# Side-chain replacements in a minibinder against GreA

The binder covers a mixed surface on transcription elongation factor GreA, where nonpolar side chains from strands and a helix lie among proline-bearing loops, serines and charged residues.

Target sequence: MNKDYQLTQEGYDELKQEADELISRRGELAEAIKVARDQGDLSENSEYHDAKDEQGRVESRISEINHILTNAKIIETSKSSEVVIGSTVTLENEKGKEVKYAVVSSVEANPLERKISDQSPIGKSLLGQKIGDAVAVELPAGTVNYKIKEIS

Starting binder, 81 residues: SDEEDLTEILEAYIMVDKKFLKLRRLFKKRKFSRKEKIRIIRAAAADMVKRILRRAPGTSKKKARAVFRIVYNLQKKILLQ

A model of the two together, with the target as the first chain:
């Protein structure tokens, strides 16, 4: 099973919404390309090249999202004795402060939502660990030590 | 503090970001002046923060500036060592 495609229902819905938004932009991009093309020499038309570049990015992202969604398995947040993708983990840092991170696939990761990728240094170090385990995470600025207080 | 926790999670985020890792390899391969390095890093930090904030549209301007400062300082620390 490919872990990169395990999604929460929320993550799945967000990707679907992103894909729908991108698909809705196809028409405006095709029109922008047509308008830019009609304005003359295409080889020196920066508006034409910008529109073509954006179209390429949009189509590539749509294809990527469809591939992810076609191969996705919806996971539900459930209690587990060890950290898995979908777990929310309460950690105690070296100063005794508690922090809470959700371990998610890379497609759902966002540091402002405290959602960390299972492939990140922190996420990788947490996978498979249990309550009470001490975890050392190697970061460029130095090693950070956590203790797992809760898994939900 | 909240800023310290944010710094750690942002550092972990930076370390798996494909665009940042590509930039890190570029800096190892080619020489840039100090002024050029700073300009490139600032642009890279701005780009990363835009991507982070895209999925957090309610983020205050004050918090967005703090995130930029943290990301910029982390990228600078990593790339200029």
């Amino acid at each position: 099973m490919n872990k990169d495609y395990q999604l929460t229902q929320e993550g799945y819905d967000e990707l679907k919404q992103e894909a729908d938004e991108l698909i809705s932009r196809r028409g405006e991009l095709a029109e922008a390309i047509k308008v830019a093309r009609d304005q003359g020499d295409l080889s020196e038309n920066s508006e034409y090249h910008d529109a073509k570049d954006e179209q390429g990015r949009v189509e590539s992202r749509i294809s990527e999202i469809n591939h992810i969604l076609t191969n996705a398995k919806i996971i539900e947040t459930s209690k587990s004795s060890e950290v898995v993708i979908g777990s929310t983990v309460t950690l105690e840092n070296e100063k005794g402060k508690e922090v809470k991170y959700a371990v998610v696939s890379s497609v759902e990761a966002n540091p402002l939502e405290r959602k960390i990728s299972d492939q990140s240094p922190i996420g990788k170090s947490l996978l498979g660990q249990k309550i009470g385990d001490a975890v050392a995470v190697e970061l460029p600025a130095g090693t950070v030590n956590y203790k797992i207080k809760e898994i939900s | 503090s909240d800023e310290e926790d944010l710094t750690e999670i942002l550092e972990a985020y930076i370390m798996v970001d494909k665009k940042f890792l590509k930039l890190r390899r570029l800096f190892k391969k080619r020489k840039f002046s100090r002024k050029e390095k700073i300009r490139i890093i600032r642009a890279a930090a701005a780009d990363m923060v835009k991507r982070i904030l895209r999925r957090a549209p309610g983020t205050s301007k004050k918090k967005a500036r703090a995130v930029f400062r943290i990301v910029y300082n982390l990228q600078k620390k990593i790339l200029l060592q």

The binder's first helix lies across target Tyr101, Ile116 and Ile122, flanked by Pro111 and Pro140. Its third helix approaches target Leu112, and its fourth reaches Pro140. All structures and binding outcomes here are computed predictions, not measurements.

Each candidate makes replacements in the working design, initially the starting binder. They carry forward only if predicted binding improves.

## Alanine 12 to leucine

Binder Ala12, in the first helix, rests against target Ile122. The binder with leucine here is predicted to be far weaker than the working design.

Leucine also reaches target Tyr101 and Leu139, but binder Asp2 and Asp5 lose contacts with target Lys97. The larger side chain may push the helix out of position.

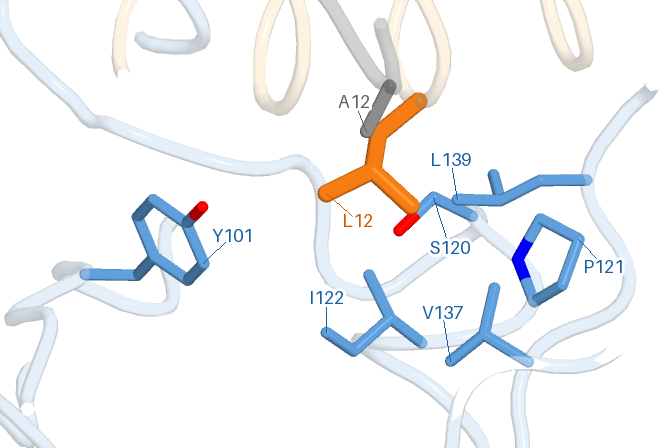
Alanine 12 (gray) to leucine (orange), with target residues including Tyr101, Ile122 and Leu139 in blue. Dashes in these pictures mark polar contacts in a single prediction; the text counts only contacts that most of the models share.

## Serine 1 to aspartate and phenylalanine 27 to leucine

Binder Ser1 grazes target Lys97, while Phe27, in the binder's second helix, makes no lasting target contact. Together, the replacements seem to leave predicted affinity intact.

Asp1 still only brushes the lysine despite its complementary charge, and Leu27 stays off the interface.

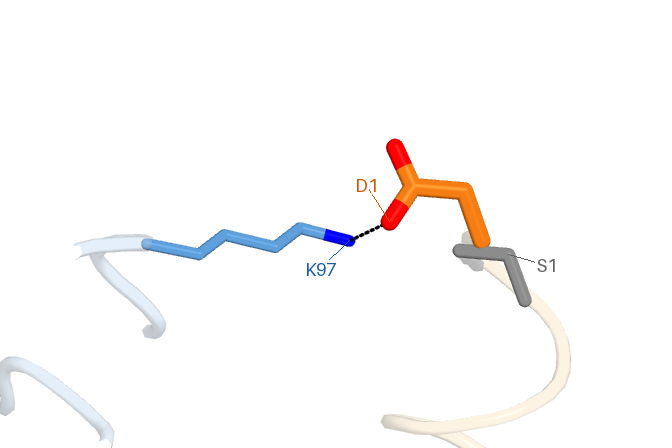
Serine 1 to aspartate near target Lys97, with the old binder superimposed on the new pose.

## Isoleucine 9 to tyrosine and glutamate 11 to valine

Binder Ile9 nestles among target Tyr101, Pro111, Arg114 and Ile116. Binder Glu11 lies against target Leu139, Pro140 and Ala141, hydrogen bonding to the alanine's backbone. The double mutant is expected to bind far less avidly than the working design.

Tyr9 keeps its neighbors and bonds to the backbone of target Lys100, but Val11 makes no stable contact. Either crowding at position 9 or the lost hold at 11 could be responsible.

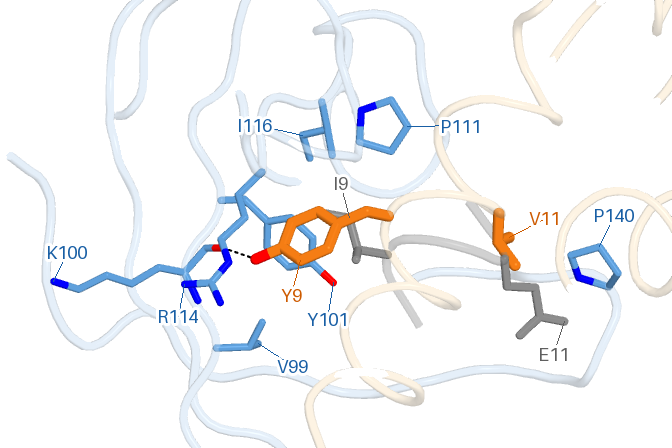
Isoleucine 9 to tyrosine and glutamate 11 to valine, with target Lys100, Tyr101 and Pro140.

## Valine 16 to asparagine

Binder Val16, in the first helix, touches target Gln119 and Ser120. Put simply, asparagine here is predicted to make the binder stick much as before.

Asn16 keeps both contacts and hydrogen bonds to target Ser106 and Ser117. These bonds may only repay the cost of stripping water from the amide.

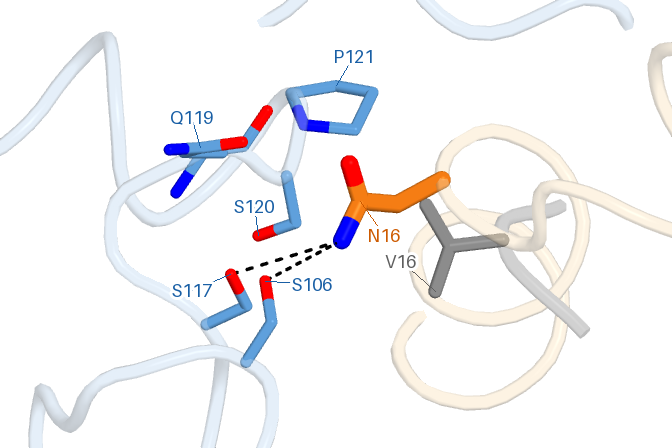
Valine 16 to asparagine, beside target Ser106, Ser117, Gln119 and Ser120.

## Alanine 12 to valine and arginine 55 to methionine

Binder Ala12 meets target Ile122, and Arg55, in the binder's third helix, hydrogen bonds to the backbone of target Val107. Versus the working design, this variant is predicted to be much the weaker binder.

No reliable bound arrangement emerges. Valine adds bulk and methionine cannot donate arginine's hydrogen bond, but their effects cannot be separated.

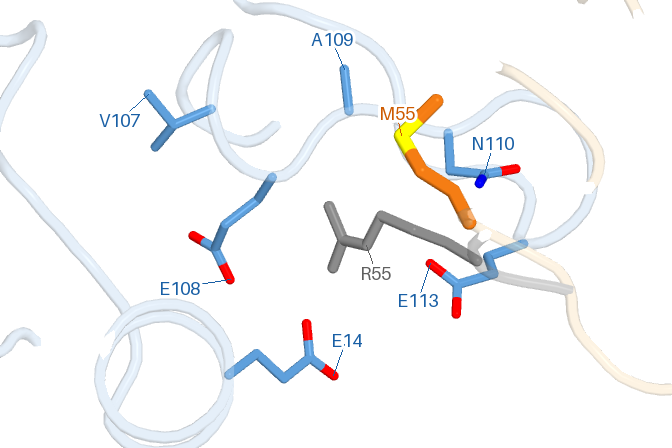
Arginine 55 to methionine near target Val107 and Ala109, with the variant placed on the earlier pose.

## Alanine 12 to histidine

Histidine replaces the binder's Ala12 opposite target Ile122. The binder with this replacement is computed to be weaker than the working design.

His12 touches target Ile122 and Leu139 and hydrogen bonds to Tyr146. As with leucine, contacts with target Lys97 and Val144 are lost elsewhere, suggesting that the helix shifts to accommodate the ring.

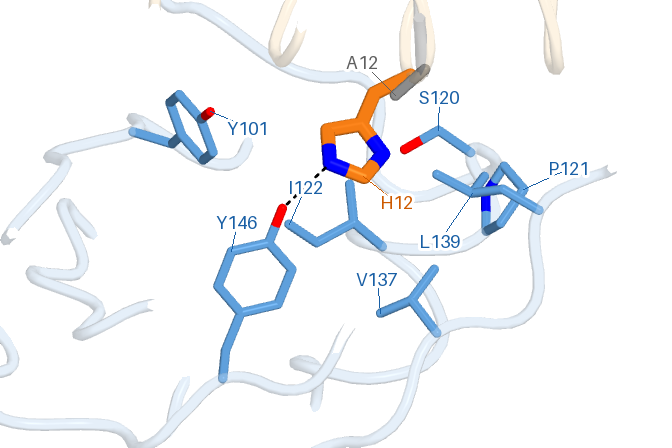
Alanine 12 to histidine, with target Ile122, Leu139 and Tyr146.

## Alanine 12 to methionine

Methionine puts a long, flexible chain where binder Ala12 meets target Ile122. The replacement seems to diminish predicted affinity sharply.

Met12 adds contact with target Tyr101, yet the same Lys97 and Val144 contacts disappear. Flexibility apparently does not make up for the extra volume.

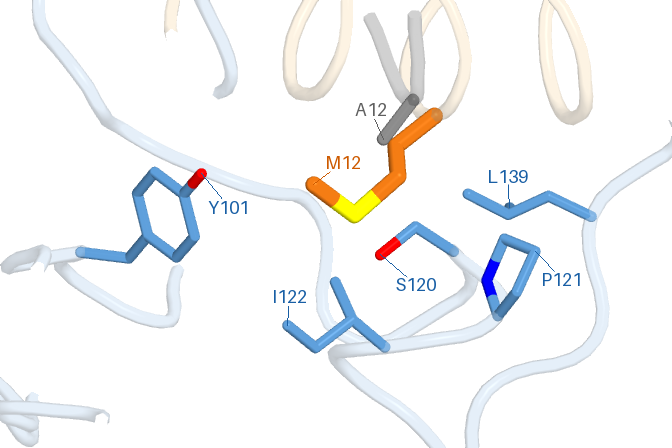
Alanine 12 to methionine, with target Tyr101 and Ile122.

## Glutamate 4 to phenylalanine

Binder Glu4, early in the first helix, forms a salt bridge with target Lys95. The phenylalanine mutant is expected to bind about as the working design does.

Phe4 leans on target Arg114 instead. Aromatic rings can pack well against arginine, which may offset the lost bridge.

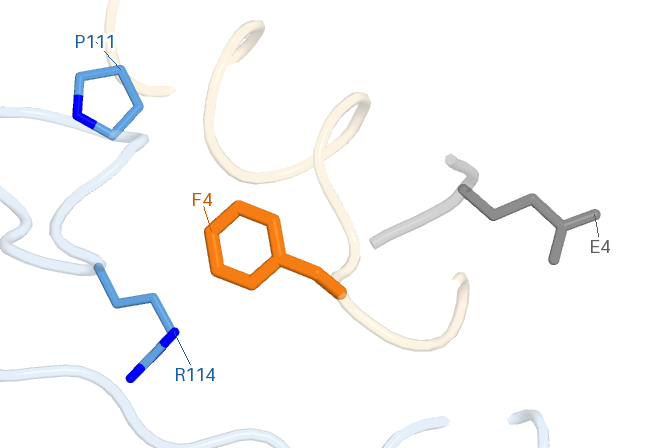
Glutamate 4 to phenylalanine near target Pro111 and Arg114, with the old binder superimposed on the new pose.

## Methionine 15 to tryptophan and valine 16 to histidine

Binder Met15 touches target Pro121 and Pro140, while binder Val16 meets target Gln119 and Ser120. Put simply, the pair makes the modelled binder stick far less tightly.

The candidate cannot be placed on the target with confidence. Adjacent rings may be too bulky here, though neither can be blamed individually.

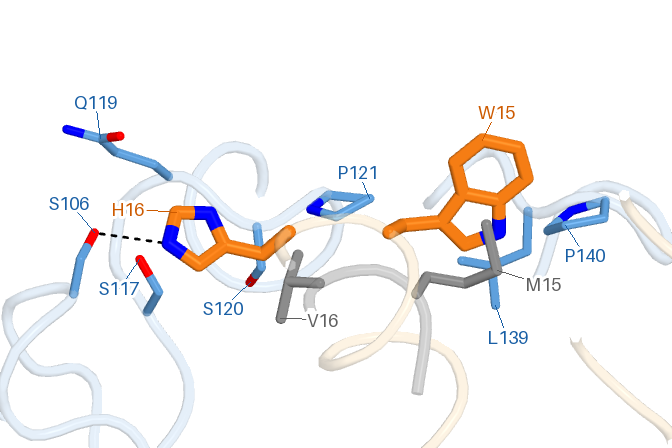
Methionine 15 to tryptophan and valine 16 to histidine, with target Gln119, Ser120, Pro121 and Pro140.

## Glutamate 8 to aspartate and isoleucine 9 to glutamate

Binder Glu8 touches target Val144 and hydrogen bonds to Tyr146; binder Ile9 sits among target Tyr101, Pro111, Arg114 and Ile116. Versus the working design, this variant is predicted to be about as good a binder.

Asp8 preserves the hydrogen bond. Glu9 gives up target Ile116 but bonds to Tyr101 and forms a salt bridge with Arg114, perhaps balancing bridges lost at target Lys95 and Lys97.

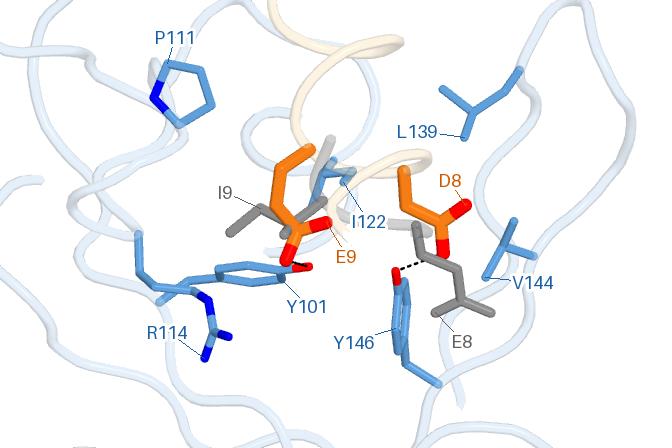
Glutamate 8 to aspartate and isoleucine 9 to glutamate, with target Tyr101, Arg114 and Tyr146.

## Isoleucine 9 to leucine

This replacement moves the branch point of binder Ile9, which contacts target Tyr101, Pro111, Arg114 and Ile116. The binder with leucine is predicted to be stronger, and it becomes the working design.

Leu9 keeps all these partners except Ile116, and binder Leu6 now reaches target Leu112. Leucine's shape and greater preference for helices may seat this segment better.

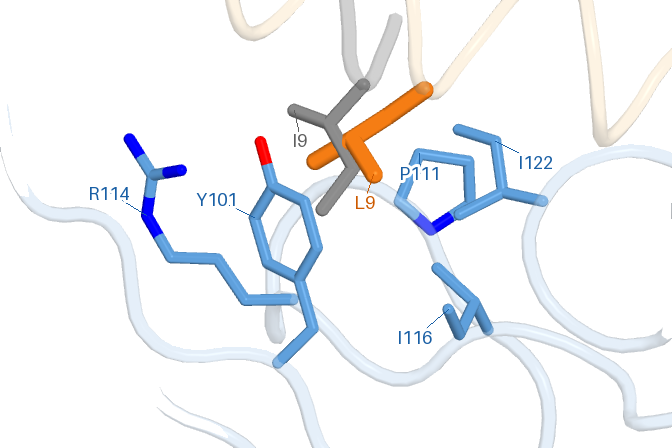
Isoleucine 9 to leucine, among target Tyr101, Pro111, Arg114 and Ile116.

## Alanine 12 to leucine and isoleucine 78 to tyrosine

Binder Ala12 touches target Ile122, and Ile78, in the binder's fourth helix, touches target Pro140. The replacements seem to diminish computed affinity greatly.

Tyr78 stays on the proline, while Leu12 adds target Leu139 as binder Glu8 loses it. Leucine's earlier result alone makes position 12 the likelier cause.

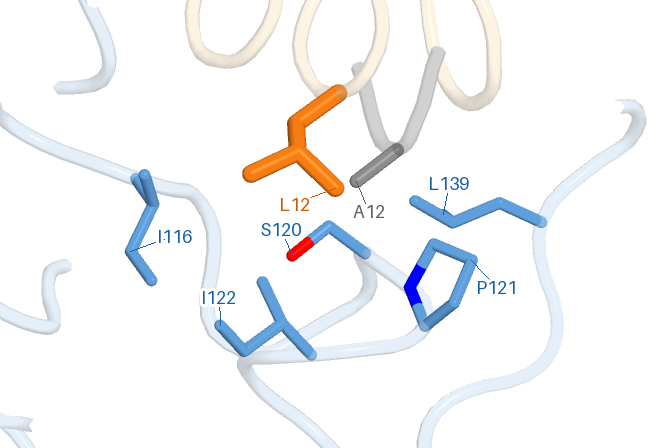
Alanine 12 to leucine, with target Ile116, Ile122 and Leu139.

## Valine 16 to glycine and arginine 30 to lysine

Binder Val16 now rests on target Ser120, whereas Arg30, in a binder loop, has no regular target partner. The double mutant is expected to bind much as the working design does.

Gly16 only skims the surface, and Lys30 remains uninvolved. The valine's contact appears to contribute little.

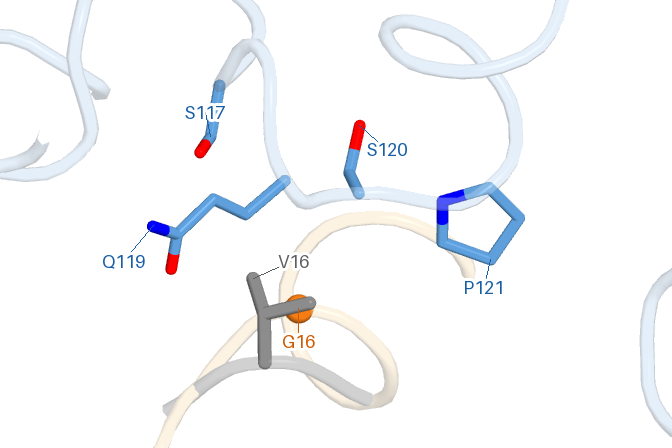
Valine 16 to glycine, near target Gln119, Ser120 and Pro121.

## Glutamate 11 to tyrosine and alanine 56 to asparagine

Binder Glu11 lies on target Leu139 and Pro140 and bonds to the Ala141 backbone. Ala56, in a binder loop, touches target Leu112. Put simply, the pair is predicted to make the binder stick more tightly, and both replacements join the working design.

Tyr11 loses the backbone bond but keeps the nonpolar contacts, which plausibly suit its ring. Asn56 retains target Leu112 and adds a hydrogen bond to Asn110. Either or both may supply the gain.

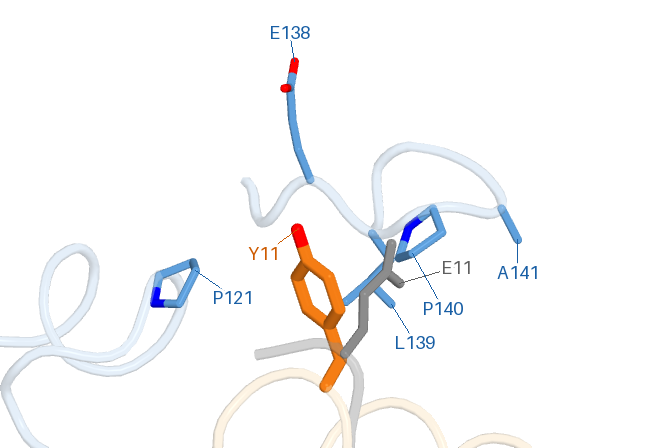
Glutamate 11 to tyrosine, beside target Leu139, Pro140 and Ala141.

## Tyrosine 11 to leucine and alanine 12 to lysine

Binder Tyr11 covers target Leu139 and Pro140, while binder Ala12 now just grazes target Ile116, Ser120 and Ile122. Versus the working design, this variant is predicted to be far weaker.

Its placement on the target is uncertain. A long, charged lysine probably fits poorly among the isoleucines, although losing the ring may also matter.

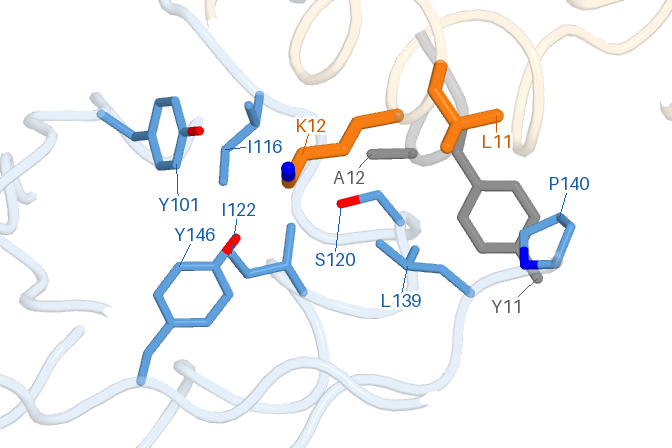
Tyrosine 11 to leucine and alanine 12 to lysine, with target Ile116, Ile122, Leu139 and Pro140.

## Lysine 77 to alanine

Binder Lys77, in the fourth helix, lies against target Pro140 and hydrogen bonds to its backbone. The binder with alanine here is computed to be comparable to the working design.

Ala77 hardly reaches the proline. The lysine's bond may be worth little because it restrains a flexible chain and competes with water.

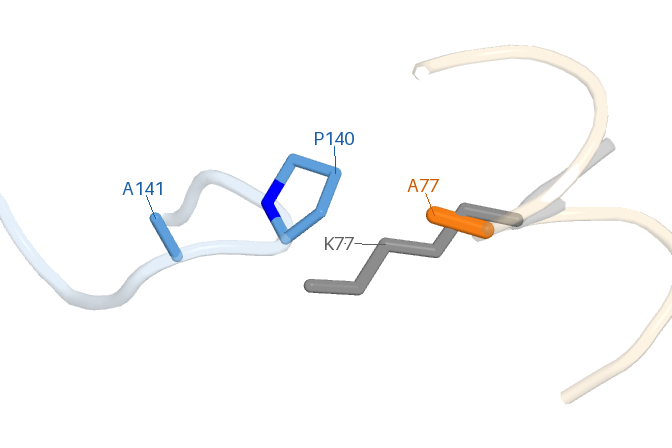
Lysine 77 to alanine, near target Pro140 and Ala141.

## Glutamate 8 to aspartate and isoleucine 52 to threonine

Binder Glu8 now hydrogen bonds to target Tyr101 and Tyr146 and touches Leu139. Ile52, in the binder's third helix, covers target Pro111 and Leu112. The replacements seem to leave modelled affinity intact.

Asp8 retains only target Leu139, and Thr52 only target Leu112. The contacts do not explain why these losses cost so little.

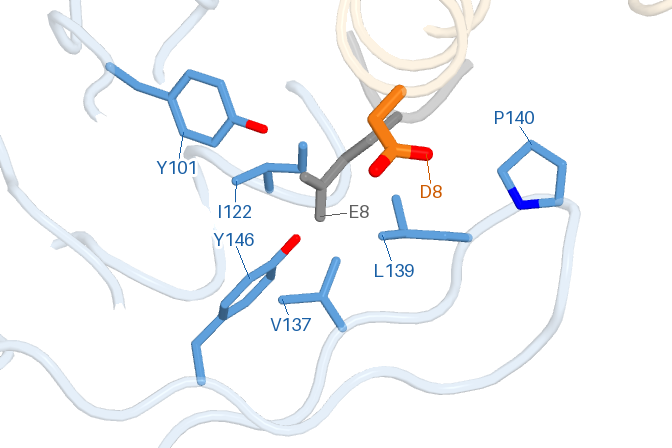
Glutamate 8 to aspartate, with target Tyr101, Leu139 and Tyr146.

## Arginine 54 to tyrosine

Binder Arg54, in the third helix, sits near another positive charge, target Arg57. The tyrosine mutant is expected to bind about as avidly as the working design.

Tyr54 settles against that arginine. The repulsion it removes may already be well screened by water.

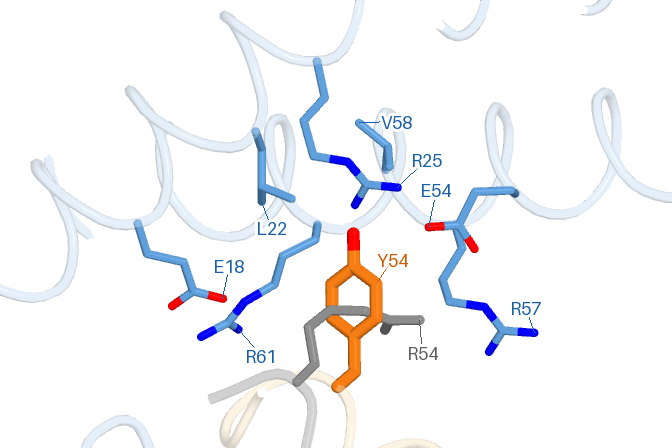
Arginine 54 to tyrosine, near target Arg57 and Arg61.

## Alanine 12 to valine and leucine 74 to tyrosine

Binder Ala12 lightly contacts target Ile116, Ser120 and Ile122; Leu74, in the binder's fourth helix, rests on target Pro140. Put simply, the pair is predicted to make the binder stick less tightly.

Tyr74 keeps the proline contact. Val12 presses on target Ser120, Pro121 and Ile122, while binder Glu8 loses packing against target Tyr101 and Tyr146. Crowding at position 12 is again plausible, though not isolated here.

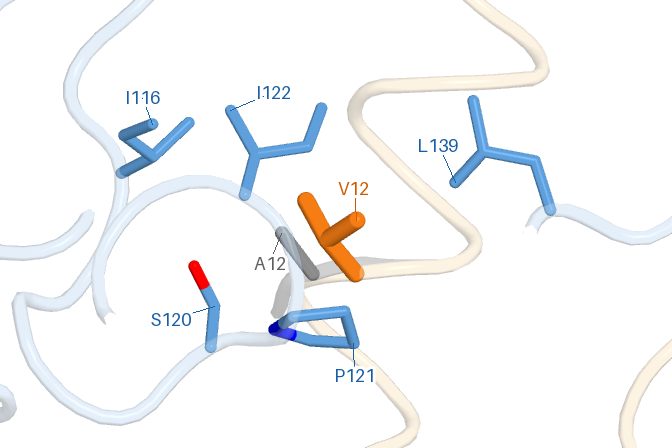
Alanine 12 to valine, with target Ser120, Pro121 and Ile122.

## The resulting design

The best design carries isoleucine 9 to leucine, glutamate 11 to tyrosine and alanine 56 to asparagine. It is predicted to bind far better than the starting binder, with a confidently modelled interface.

Final sequence: SDEEDLTELLYAYIMVDKKFLKLRRLFKKRKFSRKEKIRIIRAAAADMVKRILRRNPGTSKKKARAVFRIVYNLQKKILLQ

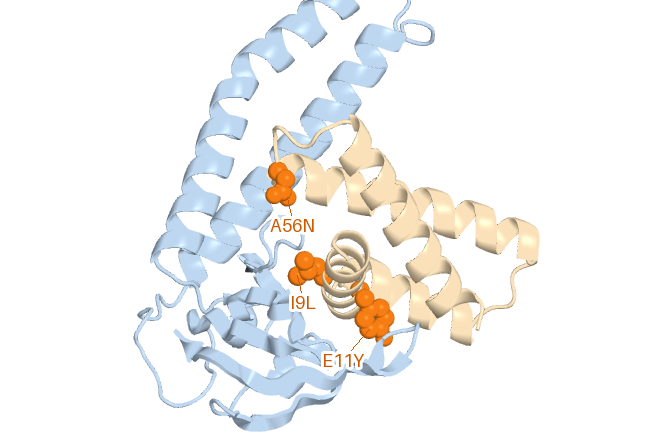
The final complex, with the target pale blue, the binder pale orange and the replaced side chains as orange spheres.

## What GreA asks of a binder

The predictions favor an interface carried by a closely seated first helix. Binder position 9 does best with leucine against target Tyr101, Pro111 and Arg114. Tyrosine at binder position 11, over target Leu139 and Pro140, is favored together with asparagine at 56, bonded to target Asn110; their separate contributions are unknown.

Binder position 12 favors alanine. Every candidate with a larger residue there fares worse, even when that residue gains contacts. The predictions also argue against pairing tyrosine 9 with valine 11, or tryptophan 15 with histidine 16.

Binder positions 4, 8, 52, 54 and 77 tolerate the replacements tried, and 16 accepts asparagine or glycine. Gaining or losing a polar contact at these sites changes predicted binding little. What appears to matter most is nonpolar packing on the target's Pro111 and Pro140 loops, with no added bulk opposite its Ile122.